# Side-chain swaps in a minibinder against a Nostocales PIN domain protein

The target is a putative PIN domain protein from Nostocales.

Target sequence: MRIFIDTNIVLDFLLERQPFVEDAVRLFAKIDAGEIIGFIAATTITNIYYIIRKAAGIKVAQDAISQIITDLHICTVDRNILETAVALNFQDFEDAV

Starting binder: SLLYLLITKIRIALALVKKEMEENEDASEDAKERLKDIKEELKAALKFAERLYEEIKRAGGDEDPKTRRRTKATIESILAAVSSIMRRLRS

A model of the two together, with the target as the first chain:
Amino acid sequence: MRIFIDTNIVLDFLLERQPFVEDAVRLFAKIDAGEIIGFIAATTITNIYYIIRKAAGIKVAQDAISQIITDLHICTVDRNILETAVALNFQDFEDAV
Amino acid sequence: SLLYLLITKIRIALALVKKEMEENEDASEDAKERLKDIKEELKAALKFAERLYEEIKRAGGDEDPKTRRRTKATIESILAAVSSIMRRLRS
């Protein structure tokens, strides 16, 4: 089974955020067991880095990102995706990528 | 691995407790002691999780199904302990 992992799922797990932390724990447990293949956008990884860096410092943020890169498949944003988002004139440009 | 993500989660929790202690230096002695207790409990959980990680690494990852199931249960127990500790931080 293939699942796209957004920012909130990762932060719910790492920061113990209610009410969904238990769902995030179950998801990562299934990824670790090989039952789920997790995909994450490169821009999501960047966002997580800066959030964790602010909360817990650079060293912890680097360690978190290193482990996320190990456990998940990274999708990259390419020029075509960015051009499509601009062409659609979205107010929330970051969400489009 | 889930175990290494758990270790990372505990390290983040420790950083959050340290920040809370710095921001509440004027808090009552009871509040400061509560934060110190939470910090020590997280440090103990971290040490336990790190020892488990080293034990698994030393075993080379070639473990029978019963050992894998026991390790999973142990990781789940650490996750639950951290959750309980963090609820006390936020109460």

Nothing here has been made or tested in a lab, so all structures and binding effects are predictions.

## 1. Binder positions 5, 15 and 19

The swaps are leucine 5 to lysine, alanine 15 to lysine and lysine 19 to serine. In the binder's first helix, Leu5 rests on target Phe13, Phe28 and Gln67, Ala15 meets target Ala56, and Lys19 grazes target Lys54 and Ala55.

As a variant of the starting design, this is predicted to be a far weaker binder. It has no reliable placement on the target. Burying a charge against the phenylalanines is a plausible cause, though no swap is isolated.

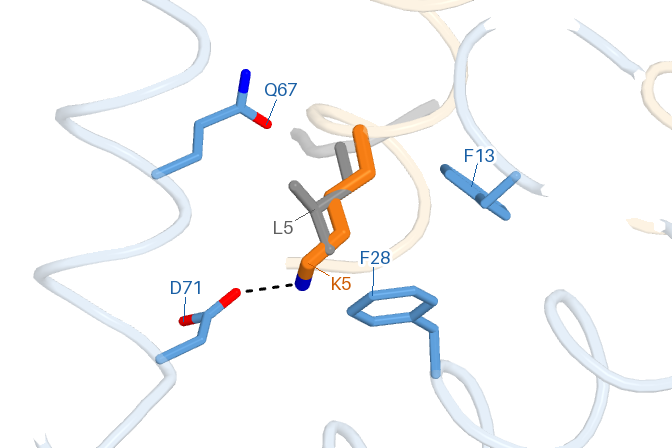
Leucine 5 to lysine near target Phe13, Phe28, Gln67 and Asp71, with the old side chain gray, the new one orange and target residues blue. Each close-up shows one of several predicted models, with close polar atoms joined by dashes; the text follows the consensus of the predictions, so the two can differ.

## 2. Binder positions 13, 83 and 91

Here we have alanine 13 to asparagine, serine 83 to alanine and serine 91 to glutamine. Ser83, in the third helix, hydrogen-bonds to target Glu16, while the other two have no consistent contact.

Following these swaps, predicted binding is enhanced, and this becomes the running best. Asn13 hydrogen-bonds to the backbone of target Leu14, Ala83 only brushes Glu16, and Gln91 stays free. The new bond may help, but the credit belongs to the set.

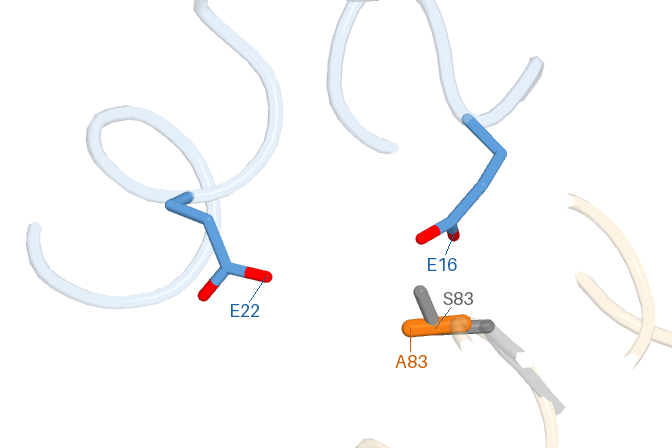
Serine 83 to alanine, with target Glu16 and Glu22.

## 3. Binder positions 9, 16 and 79

This variant combines lysine 9 to methionine, leucine 16 to tyrosine and leucine 79 to threonine. Lys9 lies against target Phe13 and Leu14, hydrogen-bonds to the Phe13 backbone and forms a salt bridge with target Glu16. Leu16 touches target Ala55, and Leu79 covers target Phe13 and Val25.

Following these changes, the binder is expected to bind much more weakly. Its placement is uncertain, perhaps because it gives up a charge pair and hydrophobic cover together.

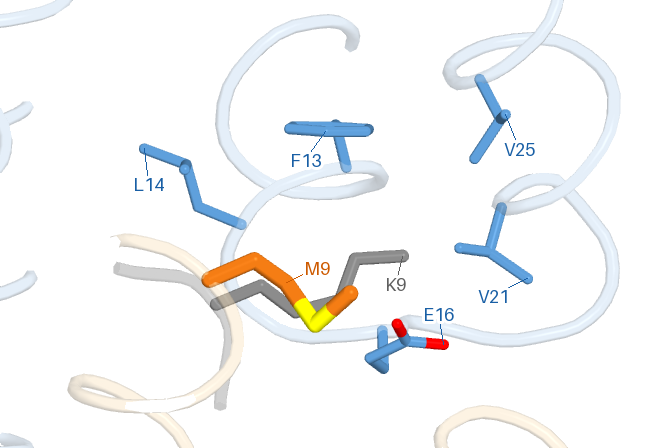
Lysine 9 to methionine, with target Phe13, Leu14 and Glu16.

## 4. Binder position 8

The swap is threonine 8 to tyrosine. Thr8, in the first helix, sits against target Leu14 and Ala64.

As a result, much of the predicted affinity is lost. Tyr8 keeps Ala64, leaves Leu14, and reaches target Asp63 with a hydrogen bond. The ring is probably too large for this spot, and the new bond does not compensate.

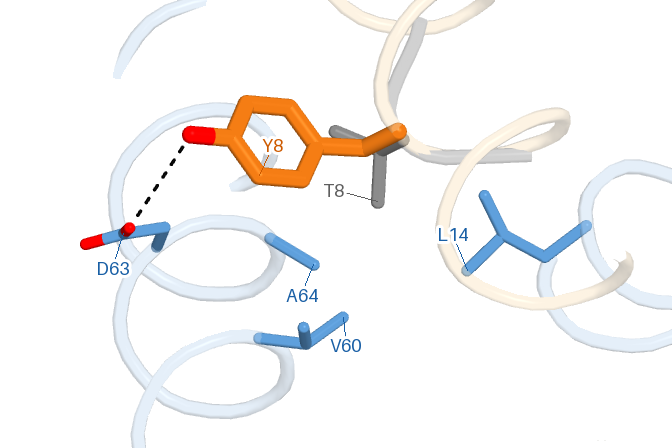
Threonine 8 to tyrosine, with target Leu14, Asp63 and Ala64.

## 5. Binder positions 2, 79 and 86

The swaps are leucine 2 to phenylalanine, leucine 79 to methionine and methionine 86 to lysine. Leu2 nestles among target Phe13, Phe28, Ala29 and Asp32, with a backbone hydrogen bond to Asp32. Leu79 covers target Phe13 and Val25, and Met86 leans on target Glu16.

Set against the running best, this variant is a much weaker binder in the prediction. Phe2 keeps the leucine's contacts, but Met79 and Lys86 merely skim Glu16. Binder Leu6 picks up Phe13, binder Arg90 loses its bond to the Glu16 backbone, and binder Arg11 nears the like-charged target Lys59. A loosened third helix may be the main cost.

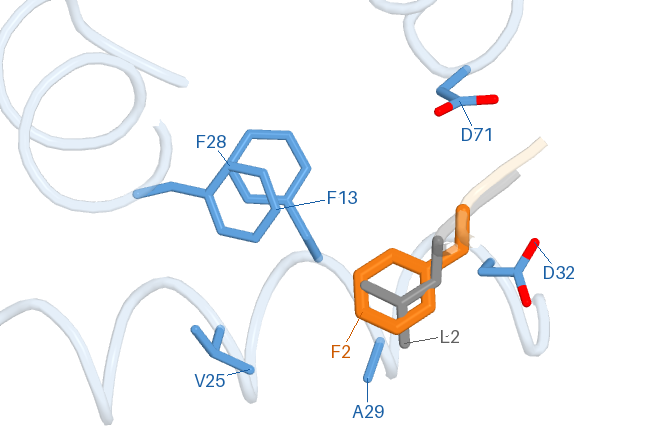
Leucine 2 to phenylalanine, with target Phe13, Phe28, Ala29 and Asp32.

## 6. Binder positions 4, 11 and 12

This variant has tyrosine 4 to leucine, arginine 11 to valine and isoleucine 12 to threonine. Tyr4 lies on target Gln67, Arg11 grazes target Val60 and Asp63, and Ile12 meets target Leu14 and Ile52.

It is predicted to bind about as well, so the running best stays. Leu4 keeps Gln67, Val11 has no steady partner, and Thr12 shifts to Val60. Binder Leu16 takes over target Ala56 from binder Ala15, while binder Leu5 and Val82 gain target Asp71 and Glu16, respectively. These adjustments may offset the lost packing.

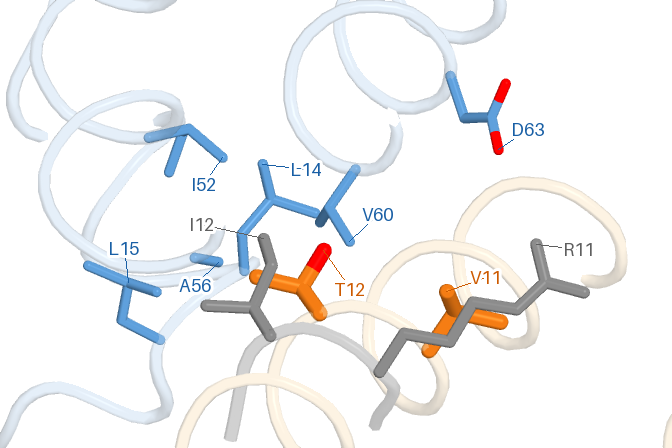
Isoleucine 12 to threonine and arginine 11 to valine, with target Leu14, Ile52, Val60 and Asp63.

## 7. Binder position 9

Now lysine 9 to methionine appears alone, replacing the residue that bonds to target Glu16 and the Phe13 backbone.

As a variant of the running best, it is a weaker predicted binder. Met9 still touches target Phe13, Leu14 and Glu16, but makes neither polar bond. This suggests that the lysine's charged tip contributes something its greasy stem cannot.

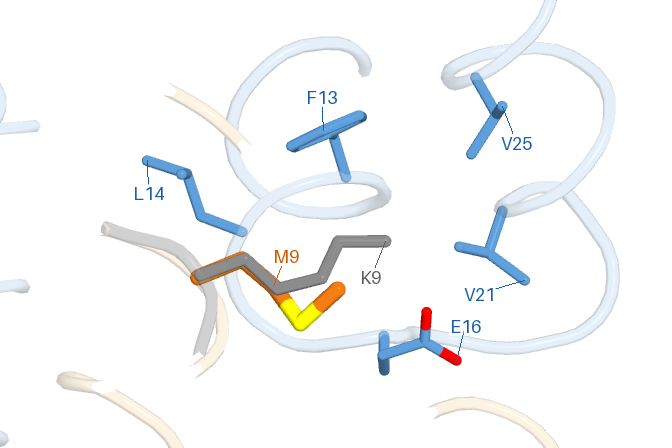
Lysine 9 to methionine, with target Phe13, Leu14, Glu16, Val21 and Val25.

## 8. Binder position 2

The swap is leucine 2 to asparagine, at the residue tucked against target Phe13, Phe28, Ala29 and Asp32.

Following it, computed binding is sharply reduced. Asn2 retains only Asp32, backbone bond included, and binder Leu79 slips off target Val25. A short polar amide seems a poor cover for this hydrophobic patch.

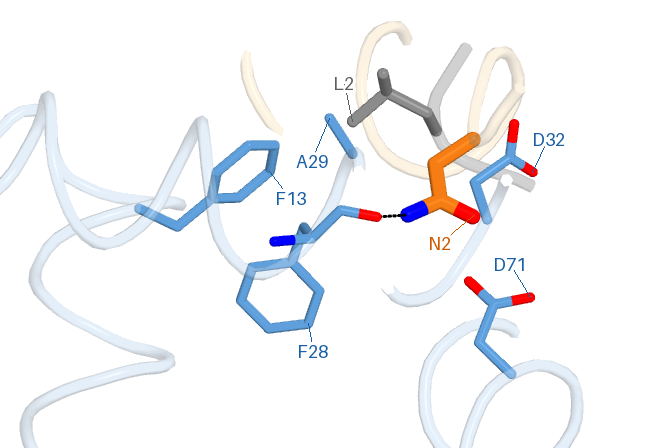
Leucine 2 to asparagine, with target Phe13, Phe28, Ala29 and Asp32.

## 9. Binder positions 5, 9 and 13

The swaps are leucine 5 to asparagine, lysine 9 to serine and asparagine 13 to glycine. The old residues line one face of the first helix: Leu5 on the target phenylalanines, Lys9 paired with target Glu16, and Asn13 bonded to the target Leu14 backbone.

Following these swaps, the binder is predicted to bind far more weakly. No trustworthy arrangement emerges. That face probably loses too much grip, and glycine may also destabilize the helix.

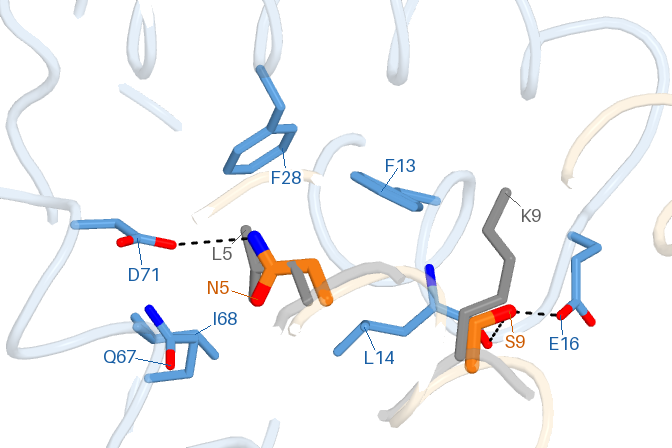
Lysine 9 to serine and leucine 5 to asparagine, with target Phe13, Glu16, Phe28 and Gln67.

## 10. Binder positions 4, 5 and 90

Here it is tyrosine 4 to leucine, leucine 5 to tyrosine and arginine 90 to leucine. Tyr4 and Leu5 both touch target Gln67, Leu5 also meets target Phe13 and Phe28, and Arg90 bonds to the target Glu16 backbone.

As a result, some predicted affinity is lost. Leu4 keeps Gln67 and Leu90 disengages. Tyr5 retains the leucine's partners and adds hydrogen bonds to Gln67 and target Asp71, while binder Thr8 also bonds to Gln67. However, binder Leu2 loses Phe13, so the bigger ring may be displacing a useful neighbor.

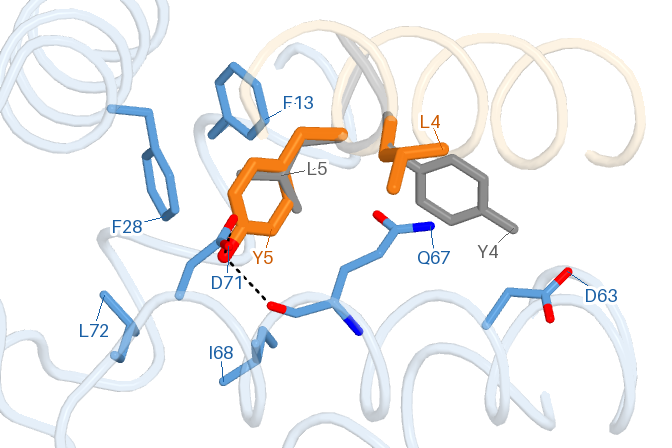
Leucine 5 to tyrosine and tyrosine 4 to leucine, with target Phe13, Phe28, Gln67 and Asp71.

## 11. Binder positions 2, 11 and 16

The swaps are leucine 2 to alanine, arginine 11 to glutamine and leucine 16 to tyrosine. Leu2 fills the patch by target Phe13 and Phe28, Arg11 skims target Val60 and Asp63, and Leu16 touches target Ala55.

Set against the running best, this is a far weaker binder in the model. Ala2 holds only target Asp32, Gln11 settles on Val60, and Tyr16 finds no steady partner. Binder Leu5 loses target Gln67, and binder Leu79 loses target Val25. The resemblance to variant 8 points toward position 2, though the other swaps may contribute.

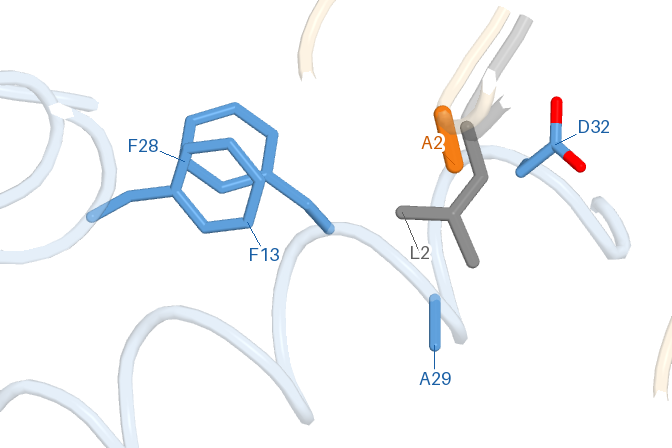
Leucine 2 to alanine, with target Phe13, Phe28, Ala29 and Asp32.

## 12. Binder position 1

The swap is serine 1 to glutamine. This terminal residue hydrogen-bonds to target Asp71 through its backbone.

The variant is predicted to bind worse. Gln1 makes the same bond, so the contacts do not explain the drop.

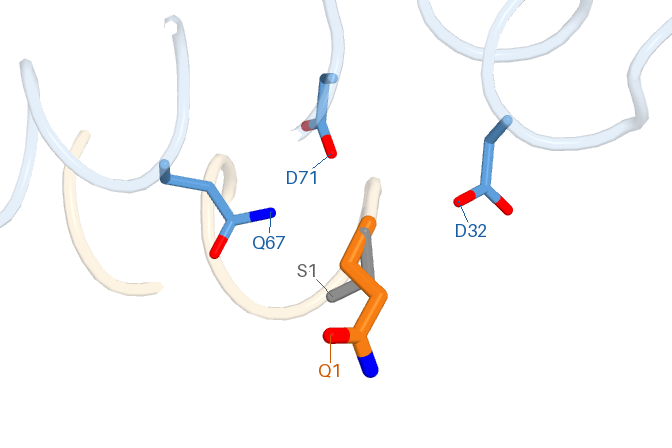
Serine 1 to glutamine, with target Asp32, Gln67 and Asp71.

## 13. Binder position 4

Tyrosine 4 to leucine now comes by itself, at the residue lying on target Gln67.

As a variant of the running best, it is expected to be about equally effective, and it is not carried forward. Leu4 touches Gln67 too, so the ring and hydroxyl appear dispensable. That makes this swap an unlikely culprit in variant 10.

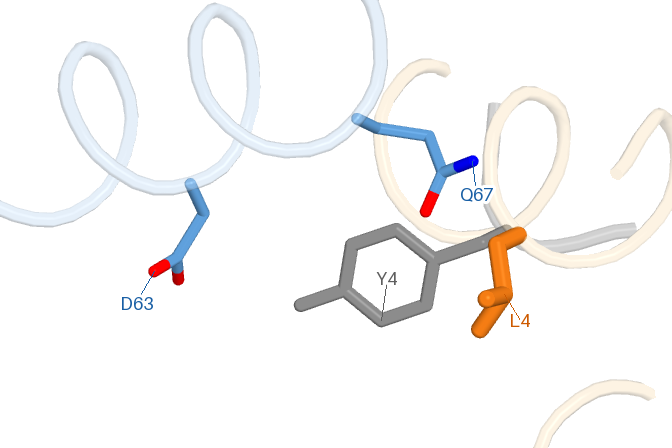
Tyrosine 4 to leucine, with target Asp63 and Gln67.

## 14. Binder positions 4, 19 and 83

The swaps are tyrosine 4 to arginine, lysine 19 to tyrosine and alanine 83 to tyrosine. Tyr4 meets target Gln67, while Lys19 and Ala83 only brush target Lys54 and Glu16, respectively.

Following these swaps, predicted binding is essentially unaltered, and the running best stands. Arg4 keeps Gln67 and Tyr19 has no lasting contact. Tyr83 reaches target Gln18, Val21 and Glu22, hydrogen-bonding to Gln18. Contacts on this mostly polar rim may be worth little, or the swaps may cancel.

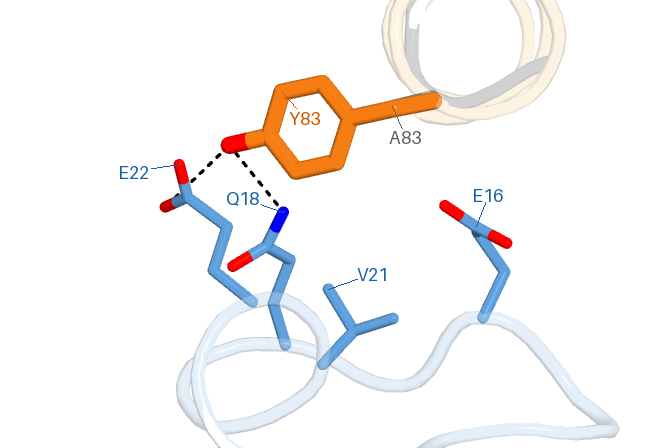
Alanine 83 to tyrosine, with target Gln18, Val21 and Glu22.

## 15. Binder position 15

The swap is alanine 15 to tryptophan, where the binder's methyl group meets target Ala56.

Following it, the binder is modelled as binding more weakly. Trp15 touches target Ala55 as well as Ala56. The helices probably approach too closely here to accommodate a large ring comfortably.

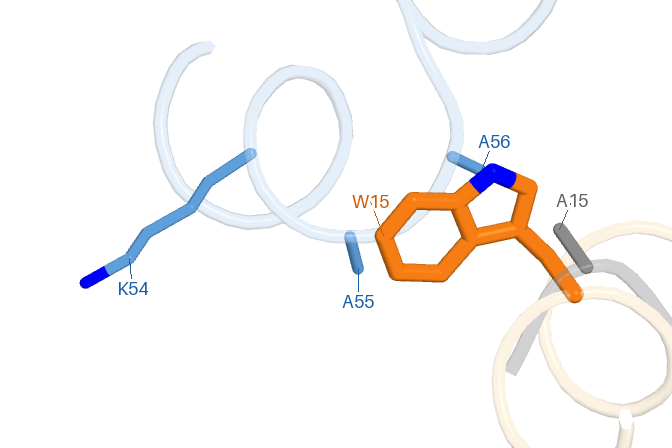
Alanine 15 to tryptophan, with target Lys54, Ala55 and Ala56.

## 16. Binder positions 5, 12 and 16

This variant combines leucine 5 to methionine, isoleucine 12 to arginine and leucine 16 to valine. Leu5 rests on target Phe13, Phe28 and Gln67, Ile12 on target Leu14 and Ile52, and Leu16 on target Ala55.

As a result, a great deal of predicted affinity is lost. The binder has no dependable docking position. Arginine is my main suspect, since it brings bulk and charge to a hydrophobic spot, but it is not tried alone.

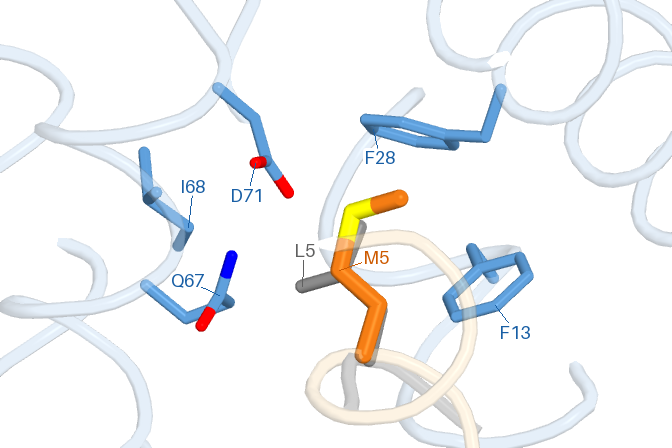
Leucine 5 to methionine, laid onto the earlier design's pose, with target Phe13, Phe28 and Gln67.

## 17. Binder position 9

The swap is lysine 9 to threonine. Lys9 stretches along target Phe13 and Leu14 and pairs with target Glu16.

Set against the running best, the variant is a much weaker predicted binder. Thr9 touches Leu14 and Glu16, and binder Val82 gains Glu16, but both polar bonds and the Phe13 contact are gone. Methionine keeps Phe13 and costs less, suggesting that length matters alongside charge.

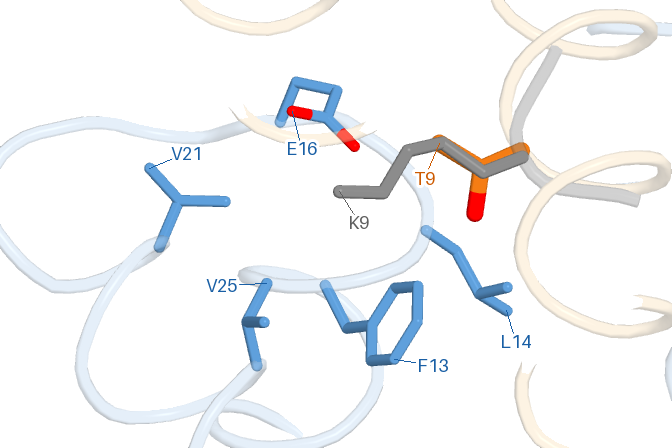
Lysine 9 to threonine, with target Phe13, Leu14 and Glu16.

## 18. Binder position 90

The swap is arginine 90 to asparagine. Near the end of the third helix, Arg90 hydrogen-bonds to the target Glu16 backbone.

The variant is predicted to bind about as well and is not kept. Asn90 makes no consistent contact, so the arginine's bond seems to add little, perhaps because water competes for it.

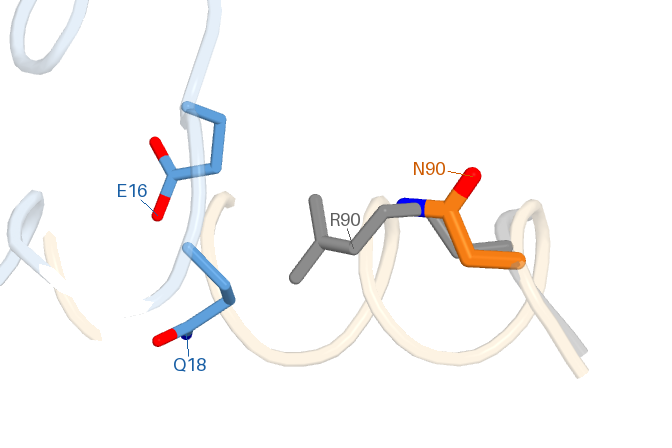
Arginine 90 to asparagine, with target Glu16 and Gln18.

## 19. Binder position 8

The swap is threonine 8 to isoleucine, at the residue facing target Leu14 and Ala64.

As a variant of the running best, it is a stronger predicted binder and takes over. Ile8 keeps Ala64 and trades Leu14 for target Gln67. Isoleucine preserves threonine's branching while being more hydrophobic and more helix-friendly, and it probably fits where tyrosine is too bulky.

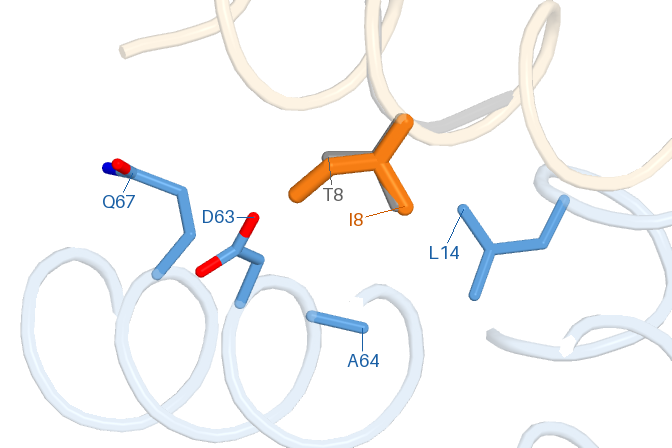
Threonine 8 to isoleucine, with target Leu14, Ala64 and Gln67.

## What this target wants

The best design overall is variant 19, which carries Ile8, Asn13, Ala83 and Gln91. It has a confidently modelled interface and is predicted to bind better than the start.

Final binder: SLLYLLIIKIRINLALVKKEMEENEDASEDAKERLKDIKEELKAALKFAERLYEEIKRAGGDEDPKTRRRTKATIESILAAVASIMRRLRQ

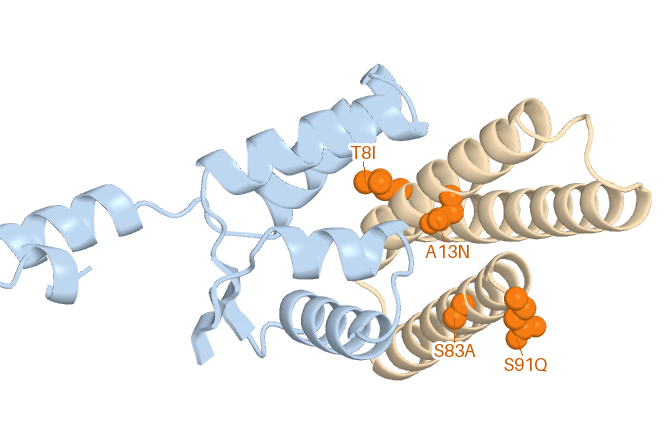
The whole final complex, with the target pale blue, the binder pale orange and side chains that differ from the start as orange spheres.

The predictions favor a first helix that presents medium-sized hydrophobic side chains: Leu2 and Leu5 against target Phe13 and Phe28, and Ile8 against target Ala64. Ile12 meets target Leu14 and Ile52, and Leu79 covers target Phe13 and Val25 from the third helix. The evidence is clearest at positions 2 and 8, since 5, 12 and 79 change only in combinations.

They also favor a long, positive side chain at binder position 9, where lysine reaches target Glu16 and the Phe13 backbone. Asn13 is worth keeping for its bond to the target Leu14 backbone, though its benefit is not isolated. Small residues do better than the alternatives tried at binder positions 1 and 15, while 4 and 90 look tolerant.

On these predictions, avoid a short polar residue at binder position 2, an uncharged one at 9, and large rings at 8 or 15. Charges at 5 or 12 look risky too. Extra contacts alone are no reason to keep a swap, as variants 10, 14 and 15 add them without any predicted gain.